The target was the bacterial protein YffB: MKLYGIPNCNTVKKARTWLDENSVAYEFHDFKKLGIDEATIKQWLTQQPWDKLVNRAGMTWRNLSDAEIATVTDNLSAMQLMMTKTSVIKRPLLVKDDSLLALGFDEATYQQLFNH

We started from this antibody Fv, with each chain numbered sequentially: VH: EVQLVQSGAEVKKPGASVKVSCKASGYTSTHFRMHWVRQAPGQGLEWIGGIKSQNGNTIYRRKFQGRVTMTADTSTSTVYMELSSLRSEDTAVYYCARYLFHALLYWGQGTLVTVSS VL: DVQVTQSPSSLSASVGDRVTITCRSSQSASSSKGVSTLSWYLHKPGKAPQLLIYEISSRDSGVPDRFSGSGSGTDFTLTISSLQPEDFATYYCMQYFGGRFTFGQGTKVEIK

The two are predicted to dock like this:
Amino acid sequence: MKLYGIPNCNTVKKARTWLDENSVAYEFHDFKKLGIDEATIKQWLTQQPWDKLVNRAGMTWRNLSDAEIATVTDNLSAMQLMMTKTSVIKRPLLVKDDSLLALGFDEATYQQLFNH
Amino acid sequence: EVQLVQSGAEVKKPGASVKVSCKASGYTSTHFRMHWVRQAPGQGLEWIGGIKSQNGNTIYRRKFQGRVTMTADTSTSTVYMELSSLRSEDTAVYYCARYLFHALLYWGQGTLVTVSS
Amino acid sequence: DVQVTQSPSSLSASVGDRVTITCRSSQSASSSKGVSTLSWYLHKPGKAPQLLIYEISSRDSGVPDRFSGSGSGTDFTLTISSLQPEDFATYYCMQYFGGRFTFGQGTKVEIK
């Protein structure tokens, strides 16, 4: 079980707290320290289209120029954005054996995933 | 505000047992993971073990296996640590601490246990 | 059993000094056998220990940025970039592996 995100993000902390308190073992992947590799994003894009993985409501997206936004039109261009600006990736991402189980944190969703 | 409040100081004779309590307040989770750490006079911090309130499962440092018992009462958000067959070297300040993020984030105020004849 | 060794056992320093404390663990931070990581604590007499750094380099909420953690494999470092009067204390590293914790022996930081 891997959880991807940024440690200081409140939503990520909520997910981590839930996992810890519900005895779900996980490894945390810090986007800011480790970045993200192309192979991992490609694996996620086989499961969800880029518009589900990119947080277009967040500050990183809103700070892009009109020209930069216009370049993000498909999975390939979105992958390049996600690799260079990891803050644009929806967080946290919950992954088991390359399967993308959840985007963001919703307690009911986590309860359902782990039968709690 | 998360708070861990421990029971008061104890004085015990060698061979007796002591039970220290740790009450958690200020957070909404029904499940918590609590660990115990001690410091004897002139010595460093020493991990004793931990308990998961969800299922009562415990893990103890090998040195304490057979002498320590940890229990949880989820209705009062309280964890207990009982140490038996006390010796003078068990004289220490005992802390409870809440486990999160592979670390010990919130700590109780400490409970002095003195073992003397 | 995991073994953790801190260095130095004590040091004397002045306000404004850069202080470095090292921690070596017999358990690597890269492990296929479970989560392995390290945290740092500050402890003053008469007070509870305080978390400074978790997961090698993540500062706890409210910890000043003069505190930084680094390391990989078996070797880890706590750095205080400019020592302040309130930083005179004993510092501990703590290894996490497989649900178990192991403290280093501590490093006492004293006024020169």

All the structures and binding effects that follow came from prediction, and none from measurement in a laboratory.

## Variant 1: heavy K52I

Let's begin with heavy K52I, which was predicted to diminish binding relative to the starting design. Heavy Lys52, in CDR-H2, had rested against target Ser23. With isoleucine there, the antibody could not be placed reliably on the target, so we had no new contacts to inspect. Perhaps a stiff, branched hydrocarbon suited this polar spot less well than a flexible lysine. The start remained the running best.

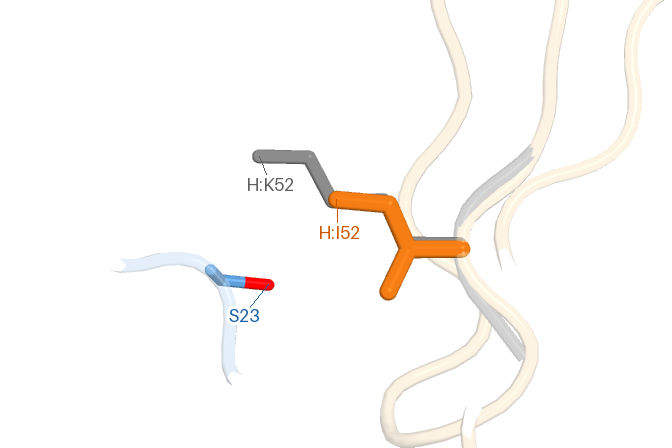
Heavy K52I is laid onto the earlier design's pose beside target Ser23, with the old side chain gray, the new one orange and the target blue. Dashes in these pictures mark polar contacts in a single prediction; the text counts only contacts that most of the models share.

## Variant 2: heavy R98G

Next came heavy R98G, and the calculation disfavored it. Heavy Arg98, at the base of CDR-H3, had formed a salt bridge with target Glu21. Glycine has neither the charge nor the reach for that, which may explain why no dependable binding mode emerged. The arginine stayed.

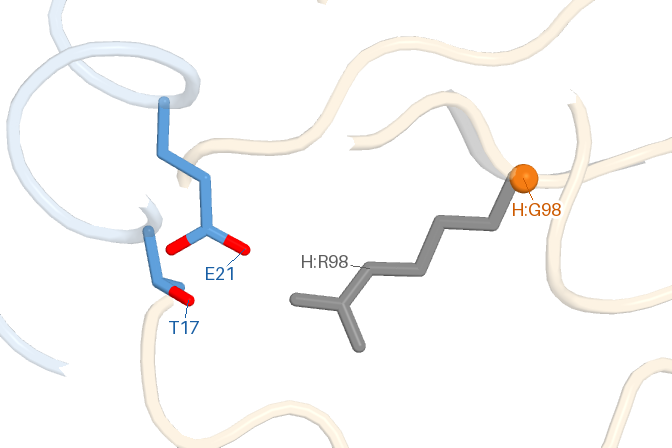
Heavy R98G is overlaid on the earlier design's pose, with target Thr17 and Glu21.

## Variant 3: heavy S29R

With heavy S29R, in CDR-H1, predicted affinity rose. The serine had offered a hydrogen bond to that same target Glu21. Arginine lay against the glutamate and formed a salt bridge with it, and heavy Tyr27 gained a hydrogen bond to it as well. A long, positive side chain seemed a good match for this acidic site, and the variant became the running best.

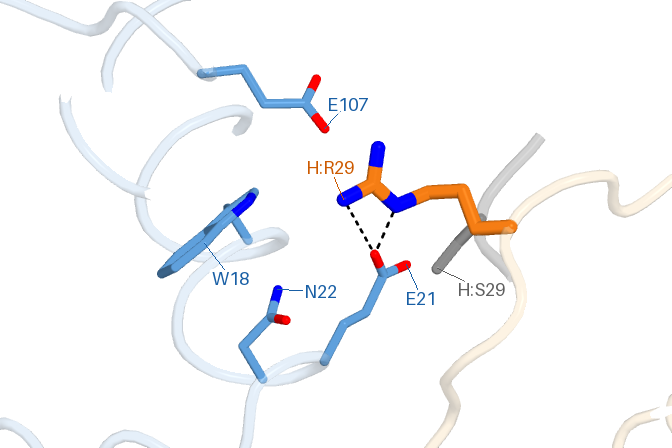
Heavy S29R is shown with target Trp18, Glu21, Asn22 and Glu107.

## Variant 4: heavy R29S and Q54N

Heavy R29S and heavy Q54N together were predicted to be severely damaging. The first edit took away the arginine we just saw pairing with target Glu21. The second shortened a CDR-H2 glutamine that had leaned on target Asn22 and hydrogen-bonded to target Ser23 and His116. Asparagine keeps the amide but might have fallen short of those partners. The resulting complex was too uncertain to tell, and we could not apportion the loss between the edits. Neither was kept.

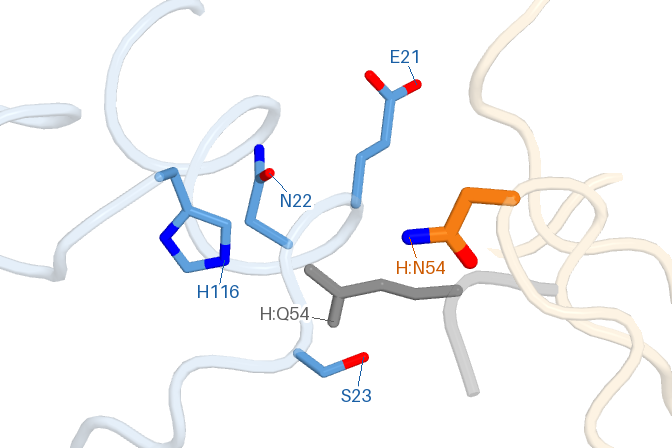
Heavy Q54N appears with target Glu21, Asn22, Ser23 and His116.

## Variant 5: heavy R33H

The calculation strongly disfavored heavy R33H. This CDR-H1 arginine had only grazed target Asp20, yet histidine left the antibody without a well-defined position. So faint a contact did not explain so large a loss. One possibility was that a positive charge near the aspartate mattered, since histidine is shorter and mostly neutral. The running best stood.

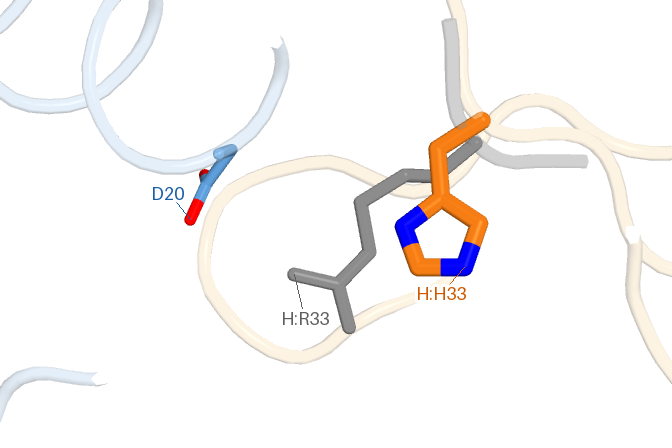
Heavy R33H is drawn next to target Asp20.

## Variant 6: light S58T

Now to the light chain, where S58T was predicted to stabilize the complex. Both the old serine and the new threonine, in CDR-L2, sat against target Pro7. Threonine's extra methyl group may have fitted the nonpolar proline ring more snugly, although the contact partner was unchanged. This edit was carried forward.

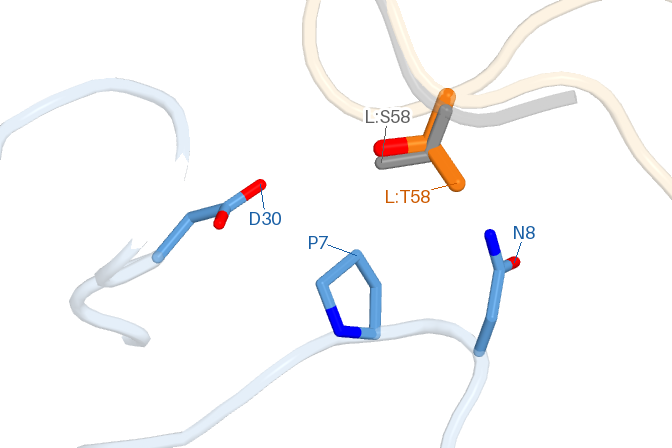
Light S58T is shown with target Pro7, Asn8 and Asp30.

## Variant 7: heavy K52G

Back in CDR-H2, heavy K52G was predicted to be advantageous. In the running best, the lysine had merely brushed target Ser23. Glycine made no lasting contact with the target, and heavy Gln54 lost its hydrogen bond to that serine, so the contacts did not account for the gain.

Remember that isoleucine had been disfavored here. Both results would fit a loop that benefited from room or backbone freedom, which glycine allows and a branched side chain restricts. The glycine joined the running best.

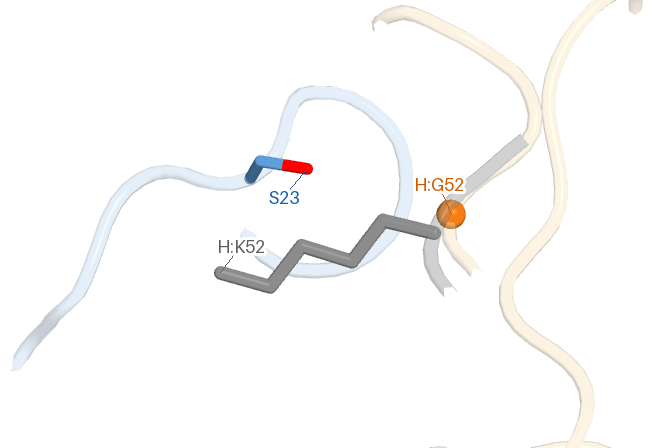
Heavy K52G is seen beside target Ser23.

## Variant 8: heavy R33L

Predicted affinity fell sharply with heavy R33L. By this stage, heavy Arg33 lay against target Asp20 and donated a hydrogen bond to its backbone. Leucine's side chain can make no such bond, and the variant gave no trustworthy arrangement. Taken with the histidine result, this suggested a need for arginine's combination of length, charge and hydrogen bonding. The edit was dropped.

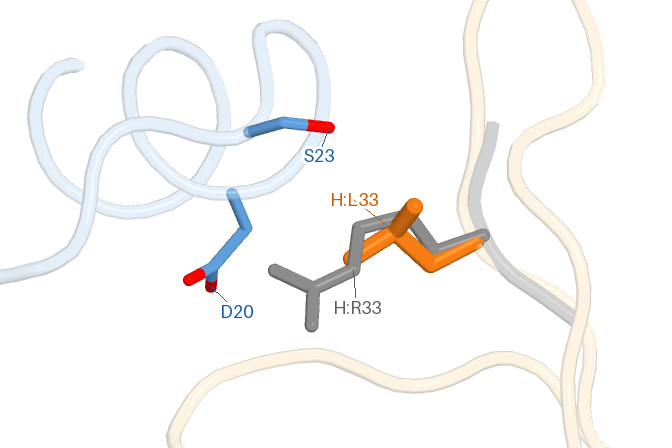
Heavy R33L is placed on the earlier design's pose, with target Asp20 and Ser23.

## Variant 9: heavy F101Y and light T58S

Combining heavy F101Y with light T58S was predicted to destabilize the complex. Heavy Phe101, in CDR-H3, had pressed against target Lys13 and Arg16 while its backbone hydrogen-bonded to target Asp20. Tyrosine kept all of that except the lysine contact. Meanwhile, where light Thr58 had nestled against target Pro7, serine only skimmed target Pro7, Asp30 and Lys33.

The light edit undid an earlier gain, making it a reasonable suspect, but this pair alone could not settle the matter. Neither edit went forward.

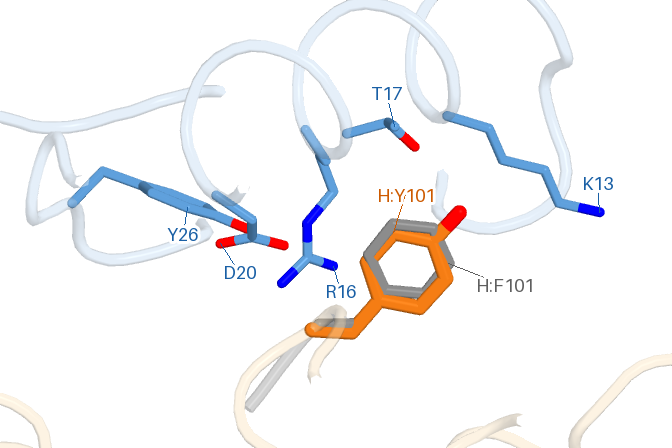
Heavy F101Y is shown among target Lys13, Arg16, Thr17, Asp20 and Tyr26.

## Variant 10: light R59Y

Light R59Y was predicted to be tolerated, with binding essentially unchanged. At this CDR-L2 position, arginine and tyrosine each made only glancing contact with target Asn8. The site was probably too peripheral for the change in chemistry to count, and the running best kept its arginine.

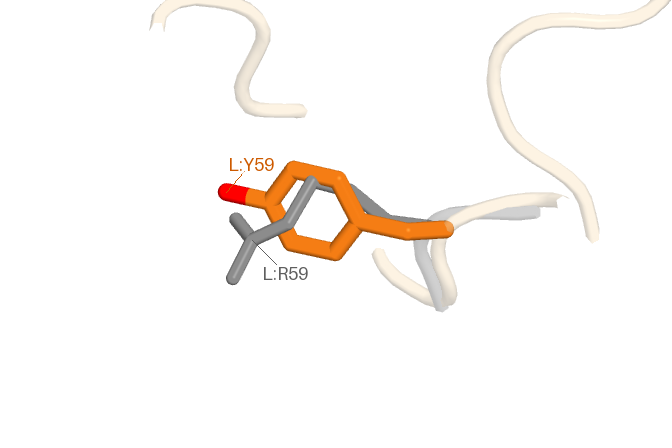
Light R59Y is shown with no target residue near enough to draw.

## Variant 11: heavy F101R

Heavy F101R was predicted to diminish binding greatly. Think about the neighbors of that phenyl ring, target Lys13 and Arg16. Both have hydrocarbon stems that a ring can lie along, and both end in a positive charge. An arginine plausibly gave up that fit and added repulsion, though no credible binding geometry remained to confirm it. Phenylalanine was retained.

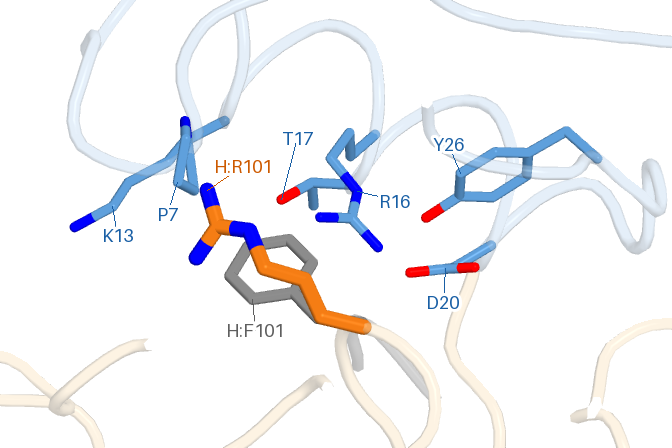
Heavy F101R is laid onto the earlier design's pose, amid target residues including Lys13, Arg16 and Asp20.

## Variant 12: heavy L100H

One residue away, heavy L100H was heavily disfavored by the calculation. The leucine had been tucked against target Thr17 and Asp20, on a helix. With histidine, the antibody's placement became uncertain. A flat, polar ring was presumably a poor substitute for an aliphatic side chain on that surface, and the leucine stayed.

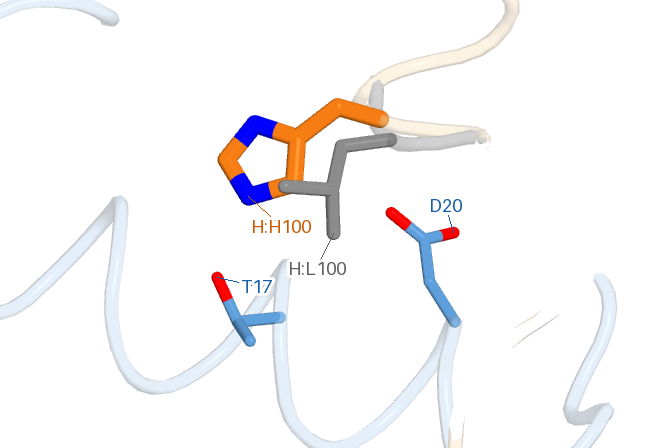
Heavy L100H is superimposed on the earlier design's pose, with target Thr17 and Asp20.

## Variant 13: light Y54W

The framework edit light Y54W brought a steep fall in predicted affinity. Tyrosine had made faint contact with target Pro7, Lys13 and Arg16, whereas tryptophan settled onto the proline alone. Elsewhere, heavy Arg33 lost its hydrogen bond to the backbone of target Asp20, and heavy His102 lost its bond to the backbone of target Tyr26. The larger ring may have shifted the target away from the heavy chain, so that a closer local contact came at a cost across the interface. The edit was set aside.

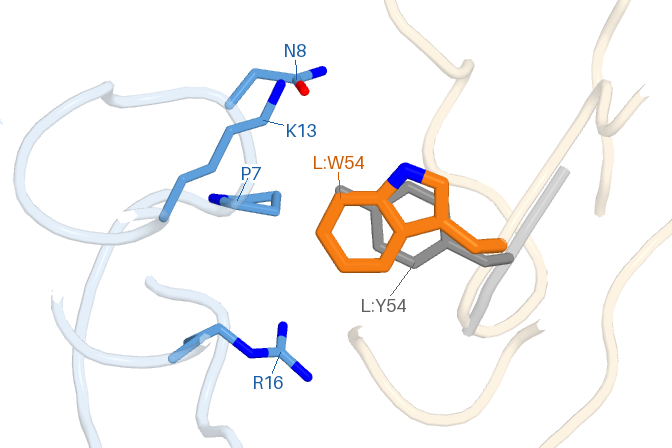
Light Y54W appears with target Pro7, Asn8, Lys13 and Arg16.

## Variant 14: heavy F101T

Heavy F101T was predicted to be highly damaging. Threonine is small and polar, and probably could not span target Lys13 and Arg16 as the ring had done. No reliable complex was obtained. Because threonine is uncharged, repulsion alone could not explain the losses at this position, and the missing aromatic surface looked like the common factor. The running best was unchanged.

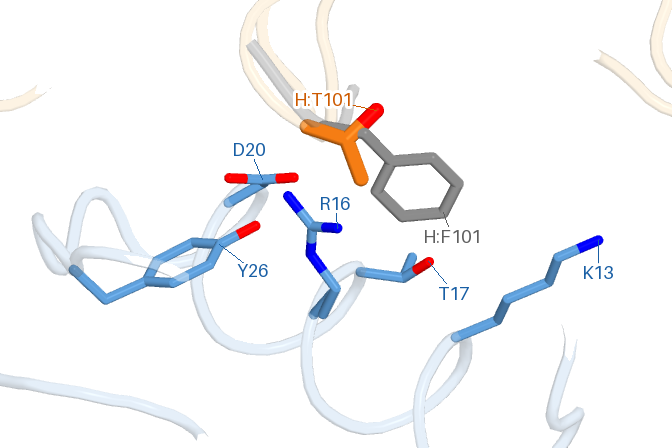
Heavy F101T is set on the earlier design's pose, with target Lys13, Arg16, Thr17, Asp20 and Tyr26.

## Variant 15: heavy H31K and light S57W

Together, heavy H31K and light S57W were predicted to boost binding. In CDR-H1, heavy His31 had rested on target Glu21. Lysine preserved that contact and also reached target Asn22, lying against it and forming a hydrogen bond. In CDR-L2, light Ser57 had hydrogen-bonded to target Lys33. Tryptophan bonded to target Asp30 instead and spread over target Lys33 and Leu34, as befits a broad ring bearing an NH donor.

Heavy Arg29 lost a salt bridge that it had been making with target Glu107, but the gains apparently outweighed this. Neither edit was tried alone, so the credit belonged to the pair, and both entered the running best.

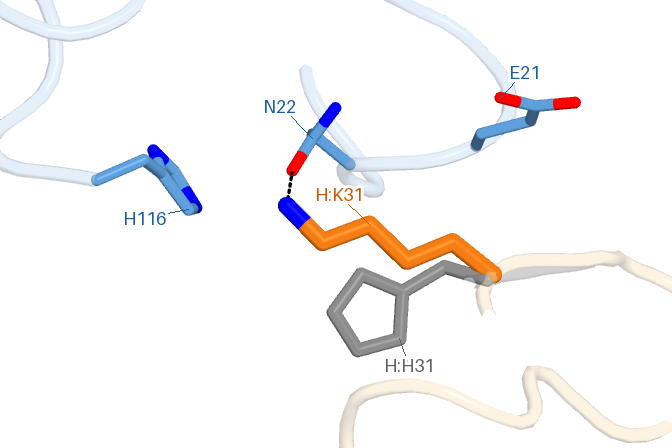
Heavy H31K is drawn with target Glu21, Asn22 and His116.

## Variant 16: heavy F101Y

On its own, heavy F101Y left predicted affinity about level. As before, tyrosine kept the contact with target Arg16 and the backbone hydrogen bond to target Asp20, while giving up target Lys13. That supported the idea that an aromatic ring was what counted. It also pointed toward light T58S as the cause of the loss in variant 9, although the surrounding design had since changed. The running best kept phenylalanine.

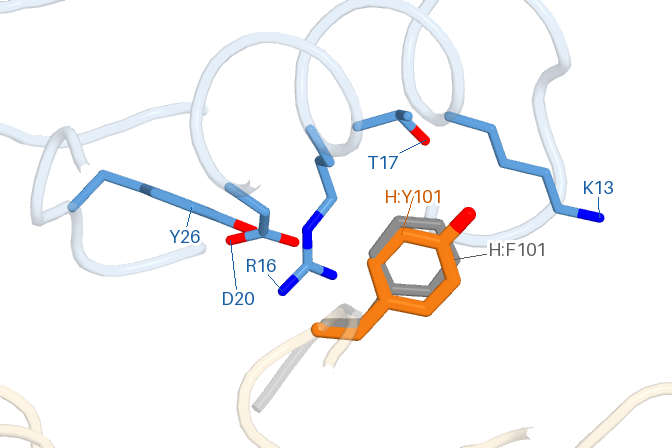
Heavy F101Y is viewed with target Lys13, Arg16, Thr17, Asp20 and Tyr26.

## The design and its target

The best design overall was variant 15, which carried heavy S29R, H31K and K52G with light S57W and S58T. The calculation favored it far above the start, and its interface was predicted with confidence.

Here was its sequence: VH: EVQLVQSGAEVKKPGASVKVSCKASGYTRTKFRMHWVRQAPGQGLEWIGGIGSQNGNTIYRRKFQGRVTMTADTSTSTVYMELSSLRSEDTAVYYCARYLFHALLYWGQGTLVTVSS VL: DVQVTQSPSSLSASVGDRVTITCRSSQSASSSKGVSTLSWYLHKPGKAPQLLIYEIWTRDSGVPDRFSGSGSGTDFTLTISSLQPEDFATYYCMQYFGGRFTFGQGTKVEIK

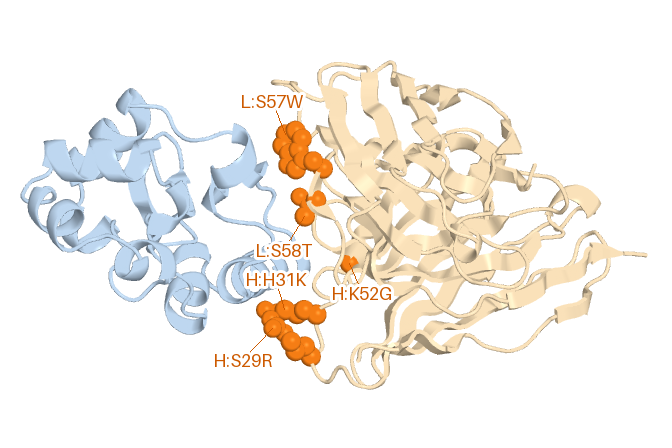
The whole final complex is shown with the target pale blue, the binder pale orange and the side chains that differ from the start as orange spheres.

So what did YffB want from a binder? Around target Asp20, Glu21 and Asn22, the predictions favored long, positive side chains and hydrogen bond donors. Heavy Arg29 and Arg98 paired with the glutamate, supported by heavy Tyr27, while heavy Lys31 reached the asparagine and heavy Arg33 held the aspartate's backbone. In CDR-H3 they favored aliphatic heavy Leu100 against the helix and an aromatic ring at heavy 101 against target Arg16. On either side, heavy Tyr99 met target Asp20 and heavy His102 met target Tyr26.

On the light chain, Glu55 paired with target Arg16, and the predictions preferred Thr58 against target Pro7. Light Trp57, favored jointly with heavy Lys31, engaged target Asp30, Lys33 and Leu34. At heavy 52, glycine did best of the residues tried, despite making no steady contact.

The predictions argued against replacing heavy Arg33 or Arg98, putting isoleucine at heavy 52 or histidine at heavy 100, removing the ring at heavy 101, and enlarging light Tyr54 to tryptophan.